# Tuning a minibinder against YxlF

The target is YxlF, a putative ABC transporter ATP-binding protein from Bacillota.

Target sequence: MIEIKNLVKHYGQVVAVNDISFKVKEGEILGFLGPNGAGKSTTMNIITGYLPSTSGTVAVDGYDITTHPEEVKKRIGYLPEQPPLYKDMTVTEYLNFVSDLKKAPKNKKKSELSDIMELVGLTDHRKRLIDNLSKGYRQRVGLAQALIANPKVLILDEPTVGLDPKQIVEIRRVIKGLASDRTIILSTHILPEVSMICERVVIINKGQIAAEDTPDRLSSNLSKISKLNLTVKGDKDKVLKTLGNIPNVKYVTMTTKAEDSIFKYVLETKNNNDIREEIFFRMAENKMPILEMKPSAATLEDIFISVVNNTGITQTEEE

Starting binder sequence: DLEKEAYKIIREFDDTGAYTDDEFSDYGFRIMAAVVFYIQTGDASELLRVIEELKIKVAEANV

This is the structural model for those sequences.
């Protein structure tokens, strides 16, 4: 269990994190999204103990980071977007160094590092200099160091950014396997990762939480029955006129021709009214059959852009 | 470069043996945190502070 309450961080006059509160349940994978400069890395650095907050509290498994910092720190593994790799060490040398810094049990050190290297796919590279690794294998070293001393909480910042598609799939599989007995906070700009991996999403913008829910519920709340995709057989001008005359239709436009006499339309309703039954009967009465009627689904990308645009446009015009 | 200097000085501190296990772990954590902050922001202030503290510790251990 991770609890963040009224967290604030100032850098002089800049408020990097402005009164955020959220919880992460044991065994949960939380997606943490936001544009650069929104407070993501600052929040993660505070949770990990890398950076003190200005005010507010962070608690991990009931331990407050200010009163019991050692208990919190030993529970957390951190993969920053650019991991702190010592490039003139070999993979084994670096992981041994981190194991010593984290006070991992010496009697289990060799077996622990061997198991970690196998898990992240580093076994065949253990004697290579980190400087000679591809970006993908450097990222695996970063993930490996985060796992040392068996932390129950993982903070992963953009863990797949800049990797090729094969490595992305492999690293996602590793992360998903780690979640079986761990709590994970995952930052990513790759929105399909949130949908595939994360159980809940927090969107942060300008140092504040803009939204928090499951990916599905966020999409559903924006995809209410206010917009409908229709495929209708009939003359396009007659279909547009008939649809436009239905009460509570805000507008309707033809988007594409599917086949002869079959066109696709987008219809928007006033005030999220559900008018599907009225559409069905009106089109049937005019012998213009509806072949498909479905809500326009909002994607997580649509939600993210909506949240960012709500606050980002006014930055240069306000005090 | 500062990252290389940081890893060198923490290893020199380790070689002195003049610390508690808690001290080594604390400075190790601080070095890692300061390096990450430097990478993320370009702000070397904490990294330079930790390096200087460790230099003093190493110098005191060798007297």
């Amino acid at each position: 269990m991770i609890e963040i309450k009224n967290l604030v961080k100032h850098y002089g006059q800049v408020v990097a994190v402005n009164d955020i509160s959220f919880k992460v349940k044991e065994g949960e994978i939380l997606g943490f999204l936001g544009p650069n400069g929104a407070g993501k890395s600052t929040t993660m650095n505070i949770i990990t103990g890398y950076l003190p907050s200005t005010s507010g509290t962070v608690a991990v498994d009931g331990y407050d980071i200010t009163t019991h910092p050692e208990e919190v720190k030993k529970r957390i593994g951190y993969l920053p977007e650019q991991p702190p790799l010592y490039k003139d060490m070999t993979v084994t040398e670096y992981l041994n160094f981190v194991s010593d810094l984290k006070k991992a049990p010496k009697n289990k050190k060799k077996s622990e590092l061997s198991d970690i290297m196998e898990l992240v796919g580093l076994t065949d590279h253990r004697k290579r200099l980190i400087d000679n690794l591809s970006k993908g294998y450097r990222q695996r070293v970063g993930l490996a160091q985060a796992l040392i001393a068996n932390p129950k909480v993982l903070i992963l910042d953009e863990p797949t950014v800049g990797l090729d598609p094969k490595q992305i799939v492999e690293i996602r599989r590793v992360i998903k396997g780690l979640a079986s007995d761990r709590t994970i906070i995952l930052s990513t700009h790759i929105l399909p990762e949130v949908s595939m991996i994360c159980e809940r999403v927090v969107i942060i913008n300008k140092g504040q939480i803009a939204a928090e829910d499951t990916p599905d519920r966020l999409s559903s709340n924006l995809s209410k029955i206010s917009k409908l995709n229709l495929t209708v057989k009939g003359d396009k001008d007659k279909v547009l006129k008939t649809l436009g005359n239905i009460p509570n239709v805000k507008y309707v436009t033809m988007t594409t021709k599917a086949e002869d006499s079959i066109f696709k339309y987008v219809l928007e309703t006033k005030n999220n009214n559900d008018i599907r039954e009225e559409i069905f009967f009106r089109m049937a009465e005019n012998k213009m059959p509806i072949l498909e009627m479905k809500p326009s689904a909002a994607t997580l990308e649509d939600i993210f852009i909506s949240v960012v645009n709500n606050t980002g446009i006014t930055q240069t015009e306000e005090e | 470069d500062l990252e290389k200097e940081a890893y060198k000085i923490i290893r020199e501190f380790d070689d002195t043996g003049a610390y508690t296990d808690d001290e080594f772990s604390d400075y190790g954590f601080r070095i890692m945190a300061a390096v990450v902050f430097y990478i993320q922001t370009g702000d070397a202030s904490e990294l330079l502070r930790v390096i200087e503290e460790l230099k003093i510790k190493v110098a005191e251990a060798n007297v």

Every structure and binding effect described here is computed, and none has been measured.

## The second helix

What happens when the binder's second helix takes two mutations, aspartate 21 to proline and methionine 32 to isoleucine?

Prediction: This candidate binds far more weakly than the starting design, our initial reference. In the reference, Met32 rests against the target's Pro84 and Leu101, while Asp21 grazes its Lys103. The candidate cannot be placed reliably on the target, so its contacts are unknown. Proline may disturb the backbone, or branched isoleucine may fit poorly where flexible methionine lay.

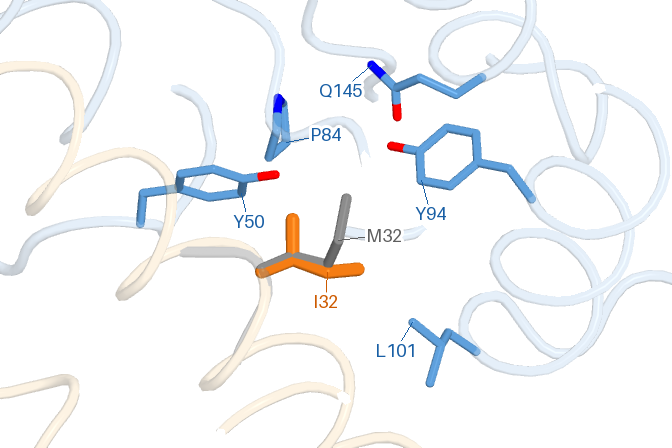
Methionine 32 to isoleucine, overlaid on the reference pose near the target's Pro84 and Leu101, with the old side chain gray, the new one orange and target residues blue. The close-ups each come from a single predicted structure, whose polar contacts are dashed; only those that persist from model to model count as bonds in the text.

What about phenylalanine 37 to lysine with isoleucine 39 to arginine, farther along that helix?

Prediction: The pair is expected to reduce affinity sharply. Originally, Ile39 leans on the target's Gln82, and Phe37 brushes its Tyr11 and Leu51. With both replaced, no dependable complex emerges. Burying charges in place of hydrophobic groups is probably costly, though either mutation could be responsible.

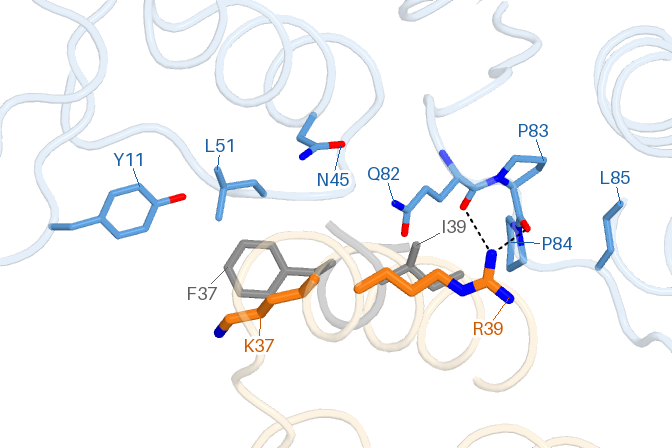
Phenylalanine 37 to lysine and isoleucine 39 to arginine, with the target's Tyr11, Leu51 and Gln82.

How does glutamate 3 to aspartate, in the first helix, fare alongside aspartate 21 to leucine in the second?

Prediction: The calculation disfavors this candidate. Neither side chain at position 3 holds a steady contact. Leu21 settles against the target's Lys103, which aspartate only grazed, but the binder's Phe24 loses contact with the target's Asp100. That loss, or the removal of a negative charge near lysine, may outweigh the added packing.

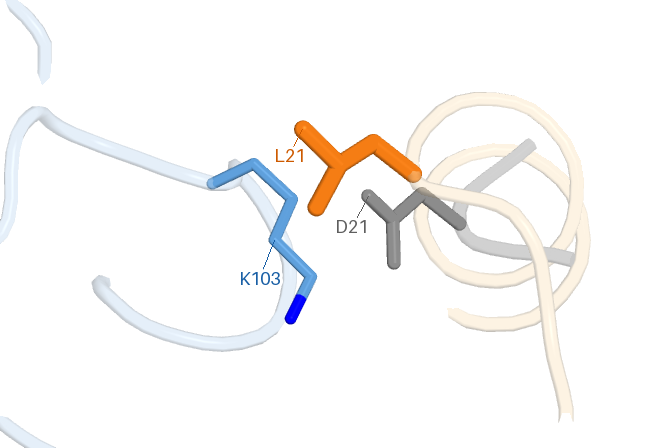
Aspartate 21 to leucine, beside the target's Lys103.

Does a charge reversal next door, aspartate 22 to lysine, matter?

Prediction: Modelled affinity stays about the same, and the reference stands. Asp22 forms a salt bridge with the target's Lys103, whereas Lys22 forms one with its Glu70, so either charge finds a partner. Elsewhere, the target's Phe97 gains contact with the binder's Phe24 and loses it with the binder's Tyr7, which also gives up its hydrogen bond to the target backbone.

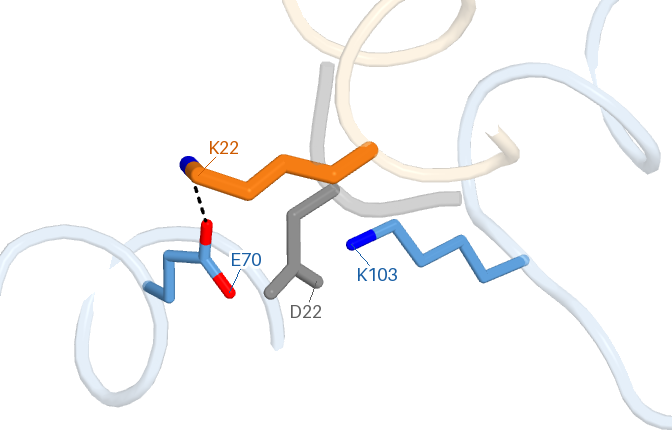
Aspartate 22 to lysine, with the target's Glu70 and Lys103.

What follows from valine 36 to glycine, also in the second helix?

Prediction: This mutation is predicted to diminish binding severely. Val36 nestles among the target's Tyr50, Pro80 and Pro84, and the glycine candidate has no trustworthy bound arrangement. Glycine likely leaves a hole among those rings, and its flexibility may also loosen the helix.

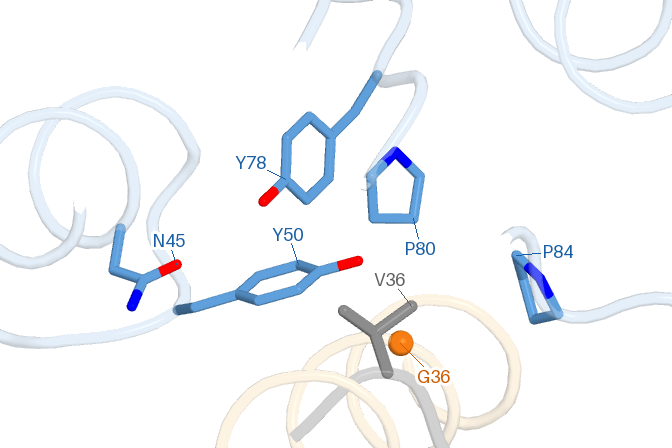
Valine 36 to glycine, among the target's Tyr50, Pro80 and Pro84.

## The first helix and the target's Phe97

How does the first helix respond to tyrosine 7 to phenylalanine plus isoleucine 10 to leucine?

Prediction: The candidate is predicted to bind much more tightly and becomes the reference. Tyr7 donated a hydrogen bond to the backbone of the target's Pro84 and lay against its Tyr86 and Phe97. Lacking the hydroxyl, Phe7 sits along the target's Pro84, Leu85 and Tyr86. Leu10 keeps isoleucine's contact with the target's Phe97 and also reaches its Leu101. A closer hydrophobic fit seems to outweigh the lost hydrogen bond, but neither mutation can be credited alone.

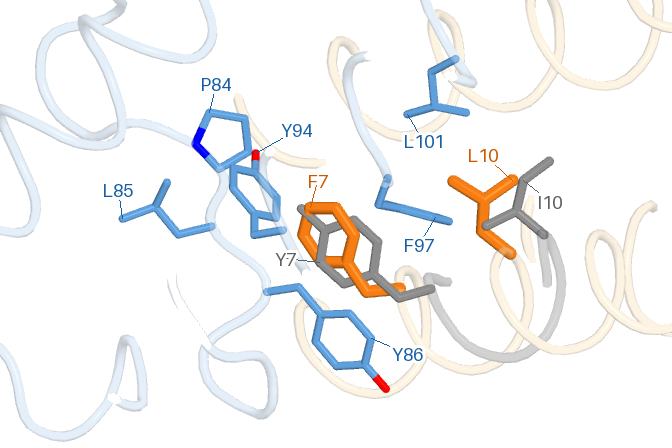
Tyrosine 7 to phenylalanine and isoleucine 10 to leucine, with the target's Pro84, Leu85, Tyr86, Phe97 and Leu101.

What do lysine 8 to aspartate and aspartate 14 to lysine do on the same helix?

Prediction: Together they are expected to enhance affinity, and both join the reference. Lys8 only skimmed the target's Tyr86, while Asp8 hydrogen bonds to it, although near the target's similarly charged Asp88. Asp14 had no lasting partner, but Lys14 lies against the target's Phe97 and Asp100 and forms a salt bridge with the latter. Lysine's hydrocarbon stem and charged tip plausibly suit that mixed patch, though the mutations' shares are unknown. The binder's Phe7 also gains the target's Tyr94, and its Asp21 closes on the target's Lys103.

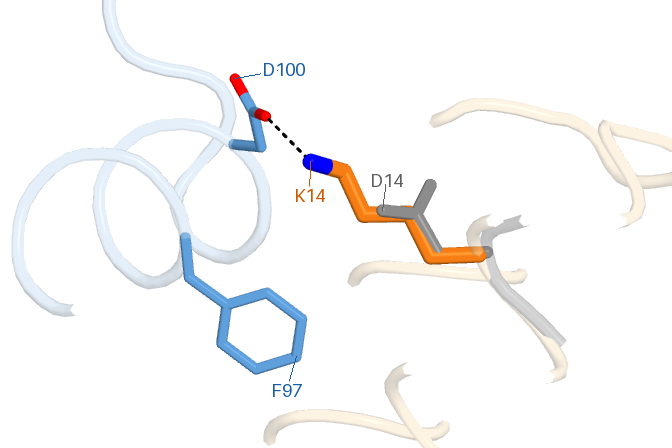
Aspartate 14 to lysine, with the target's Phe97 and Asp100.

## The second helix near the target's Asn45 and Tyr50

What is the effect of glutamine 40 to lysine?

Prediction: Computed binding is essentially unchanged, so glutamine stays. Its hydrogen bond to the target's Asn45 gives way to glancing lysine contacts with that residue and nearby Ser41 and Thr42, while the binder's Met32 picks up the target's Tyr50. The hydrogen bond appears dispensable.

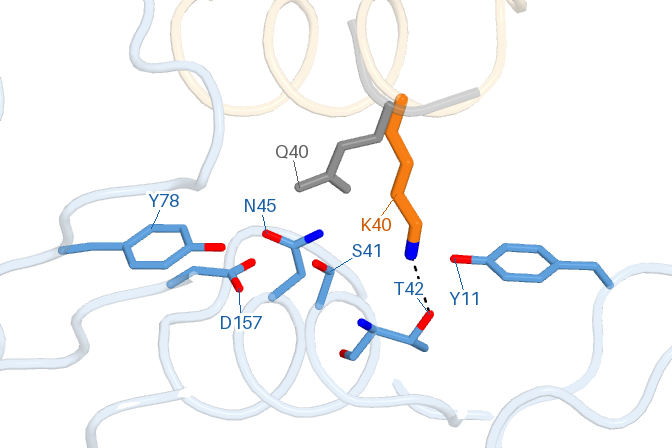
Glutamine 40 to lysine, near the target's Ser41, Thr42 and Asn45.

And alanine 33 to leucine, two turns earlier?

Prediction: This candidate is predicted to bind more weakly. Ala33 sits against the target's Tyr50, and leucine extends to its Tyr78 as well. Other contacts shift, with some gained, but the binder's Leu10, Arg11 and Phe29 lose the target's Leu101, Phe97 and Gly49, respectively. The larger side chain may act as a wedge that unseats the first helix.

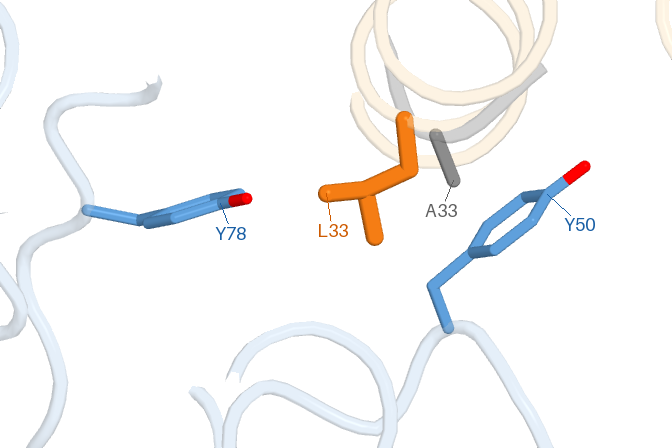
Alanine 33 to leucine, with the target's Tyr50 and Tyr78.

## The flanks of the second helix's binding face

What comes of combining phenylalanine 24 to tyrosine with phenylalanine 37 to tryptophan?

Prediction: The combination is expected to reduce affinity. In the current reference, Phe24 meets the target's Phe97, Asp100 and Leu101, and Tyr24 loses Phe97. Trp37 keeps phenylalanine's target partners, Tyr11 and Leu51. The first helix shifts too: Phe7 trades the target's Tyr94 for Phe97, Arg11 leaves Phe97, and Glu3 loses a hydrogen bond to the target's Leu85 backbone. Extra bulk at either mutated site could be the cause.

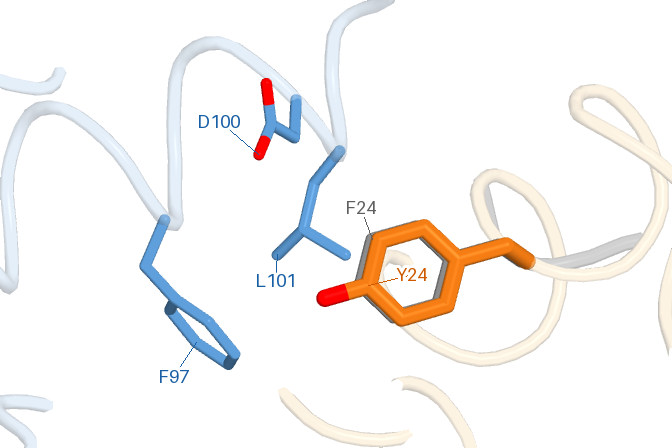
Phenylalanine 24 to tyrosine, with the target's Phe97, Asp100 and Leu101.

How does phenylalanine 24 to valine compare on its own?

Prediction: Valine is predicted to boost binding and enters the reference. It gives up the ring's contacts with the target's Phe97 and Asp100 and only just reaches its Leu101. Meanwhile, the binder's Phe7 gains Phe97. The local contacts do not explain the improvement, but a smaller residue may let the first helix settle more comfortably.

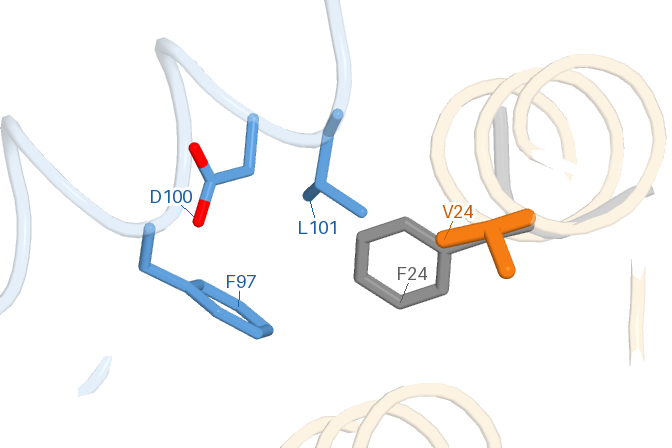
Phenylalanine 24 to valine, with the target's Phe97, Asp100 and Leu101.

What does phenylalanine 37 to leucine change?

Prediction: The calculation has no clear preference, and Phe37 remains. Leucine retains the target's Leu51 and exchanges its Tyr11 for Asn45, suggesting that a nonaromatic hydrophobic side chain serves about equally well.

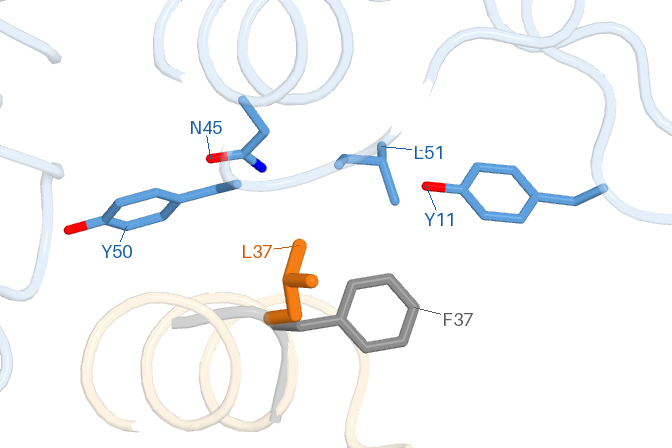
Phenylalanine 37 to leucine, near the target's Tyr11, Asn45 and Leu51.

## Around the target's Lys73

What if aspartate 15 to lysine, in the first helix, accompanies phenylalanine 29 to histidine in the second?

Prediction: Expected affinity holds roughly level, and neither mutation is kept. Position 15 has no stable target partner with either charge. His29 preserves phenylalanine's contacts with the target's Tyr50 and Lys73 but drops its Gly49, while the binder's Met32 gains Tyr50. The smaller, more polar ring seems to do a similar job.

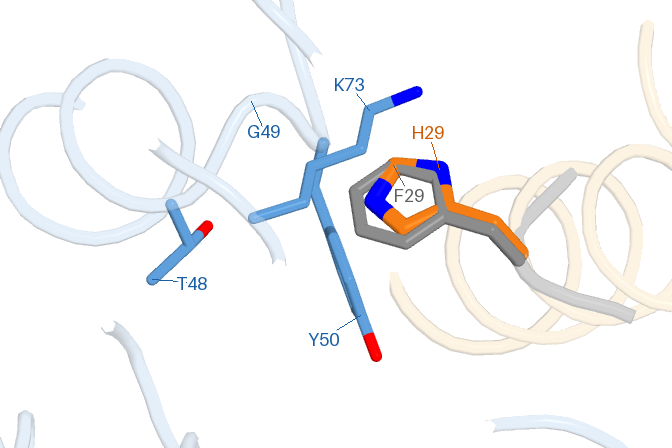
Phenylalanine 29 to histidine, with the target's Gly49, Tyr50 and Lys73.

Where does serine 25 to tryptophan, in the second helix, lead?

Prediction: Modelled binding hardly moves, so serine is retained. Ser25 hydrogen bonds to the backbone of the target's Leu101 and touches its Lys103. Tryptophan loses that bond but spreads across the target's Glu70, Lys73, Lys102 and Lys103. The binder's Val24 closes on Leu101, and its Asp26 no longer sits near the like charge of Glu70. Covering flexible, charged side chains may only repay the lost bond.

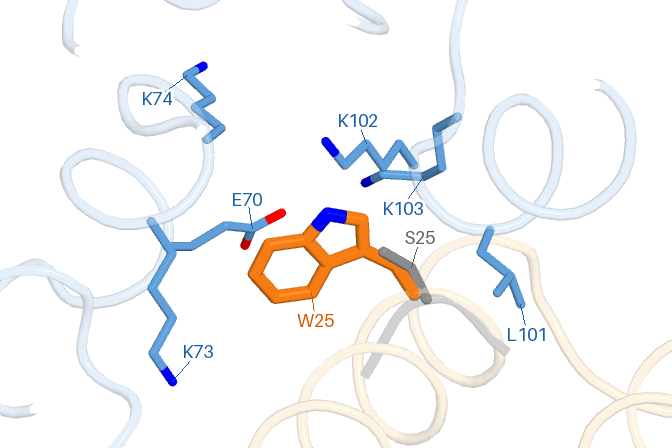
Serine 25 to tryptophan, with the target's Glu70, Lys73, Lys102 and Lys103.

## The interface as a whole

The best design in the series carries tyrosine 7 to phenylalanine, lysine 8 to aspartate, isoleucine 10 to leucine, aspartate 14 to lysine and phenylalanine 24 to valine. It is predicted to bind far more tightly than the start, with a confidently modelled interface.

Final binder sequence: DLEKEAFDILREFKDTGAYTDDEVSDYGFRIMAAVVFYIQTGDASELLRVIEELKIKVAEANV

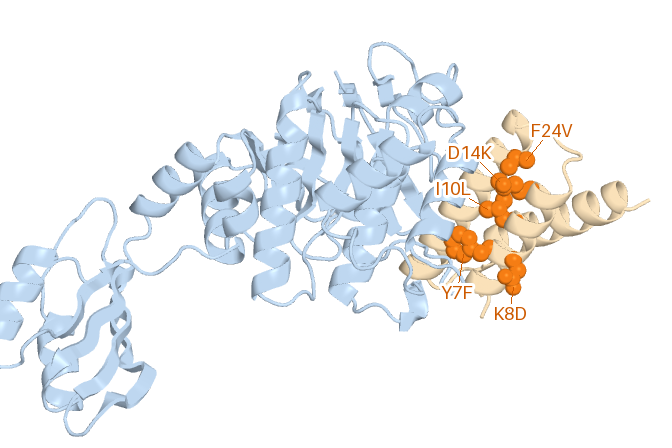
The final complex, with the target pale blue, the binder pale orange and side chains that differ from the start as orange spheres.

On the binder's first helix, the predictions favor hydrophobic Phe7 and Leu10 against the target surface formed by Pro84, Leu85, Tyr86, Phe97 and Leu101. Beside them, they favor Asp8 and Lys14 as polar partners for the target's Tyr86 and Asp100. Both preferences rest on paired mutations.

On the second helix, they favor Val36 among the target's Tyr50, Pro80 and Pro84, a small alanine at 33, and valine over phenylalanine at 24. Hydrophobic residues at 32, 37 and 39 look worth keeping, though that evidence is also mostly from pairs. Positions 15, 22, 25, 29 and 40 tolerate the alternatives tried.

The calculations argue against glycine at 36, leucine at 33 and positive charges at both 37 and 39. They also disfavor Pro21 with Ile32, Asp3 with Leu21, and Tyr24 with Trp37. Overall, they favor a well-fitted hydrophobic face with complementary polar edges over added bulk.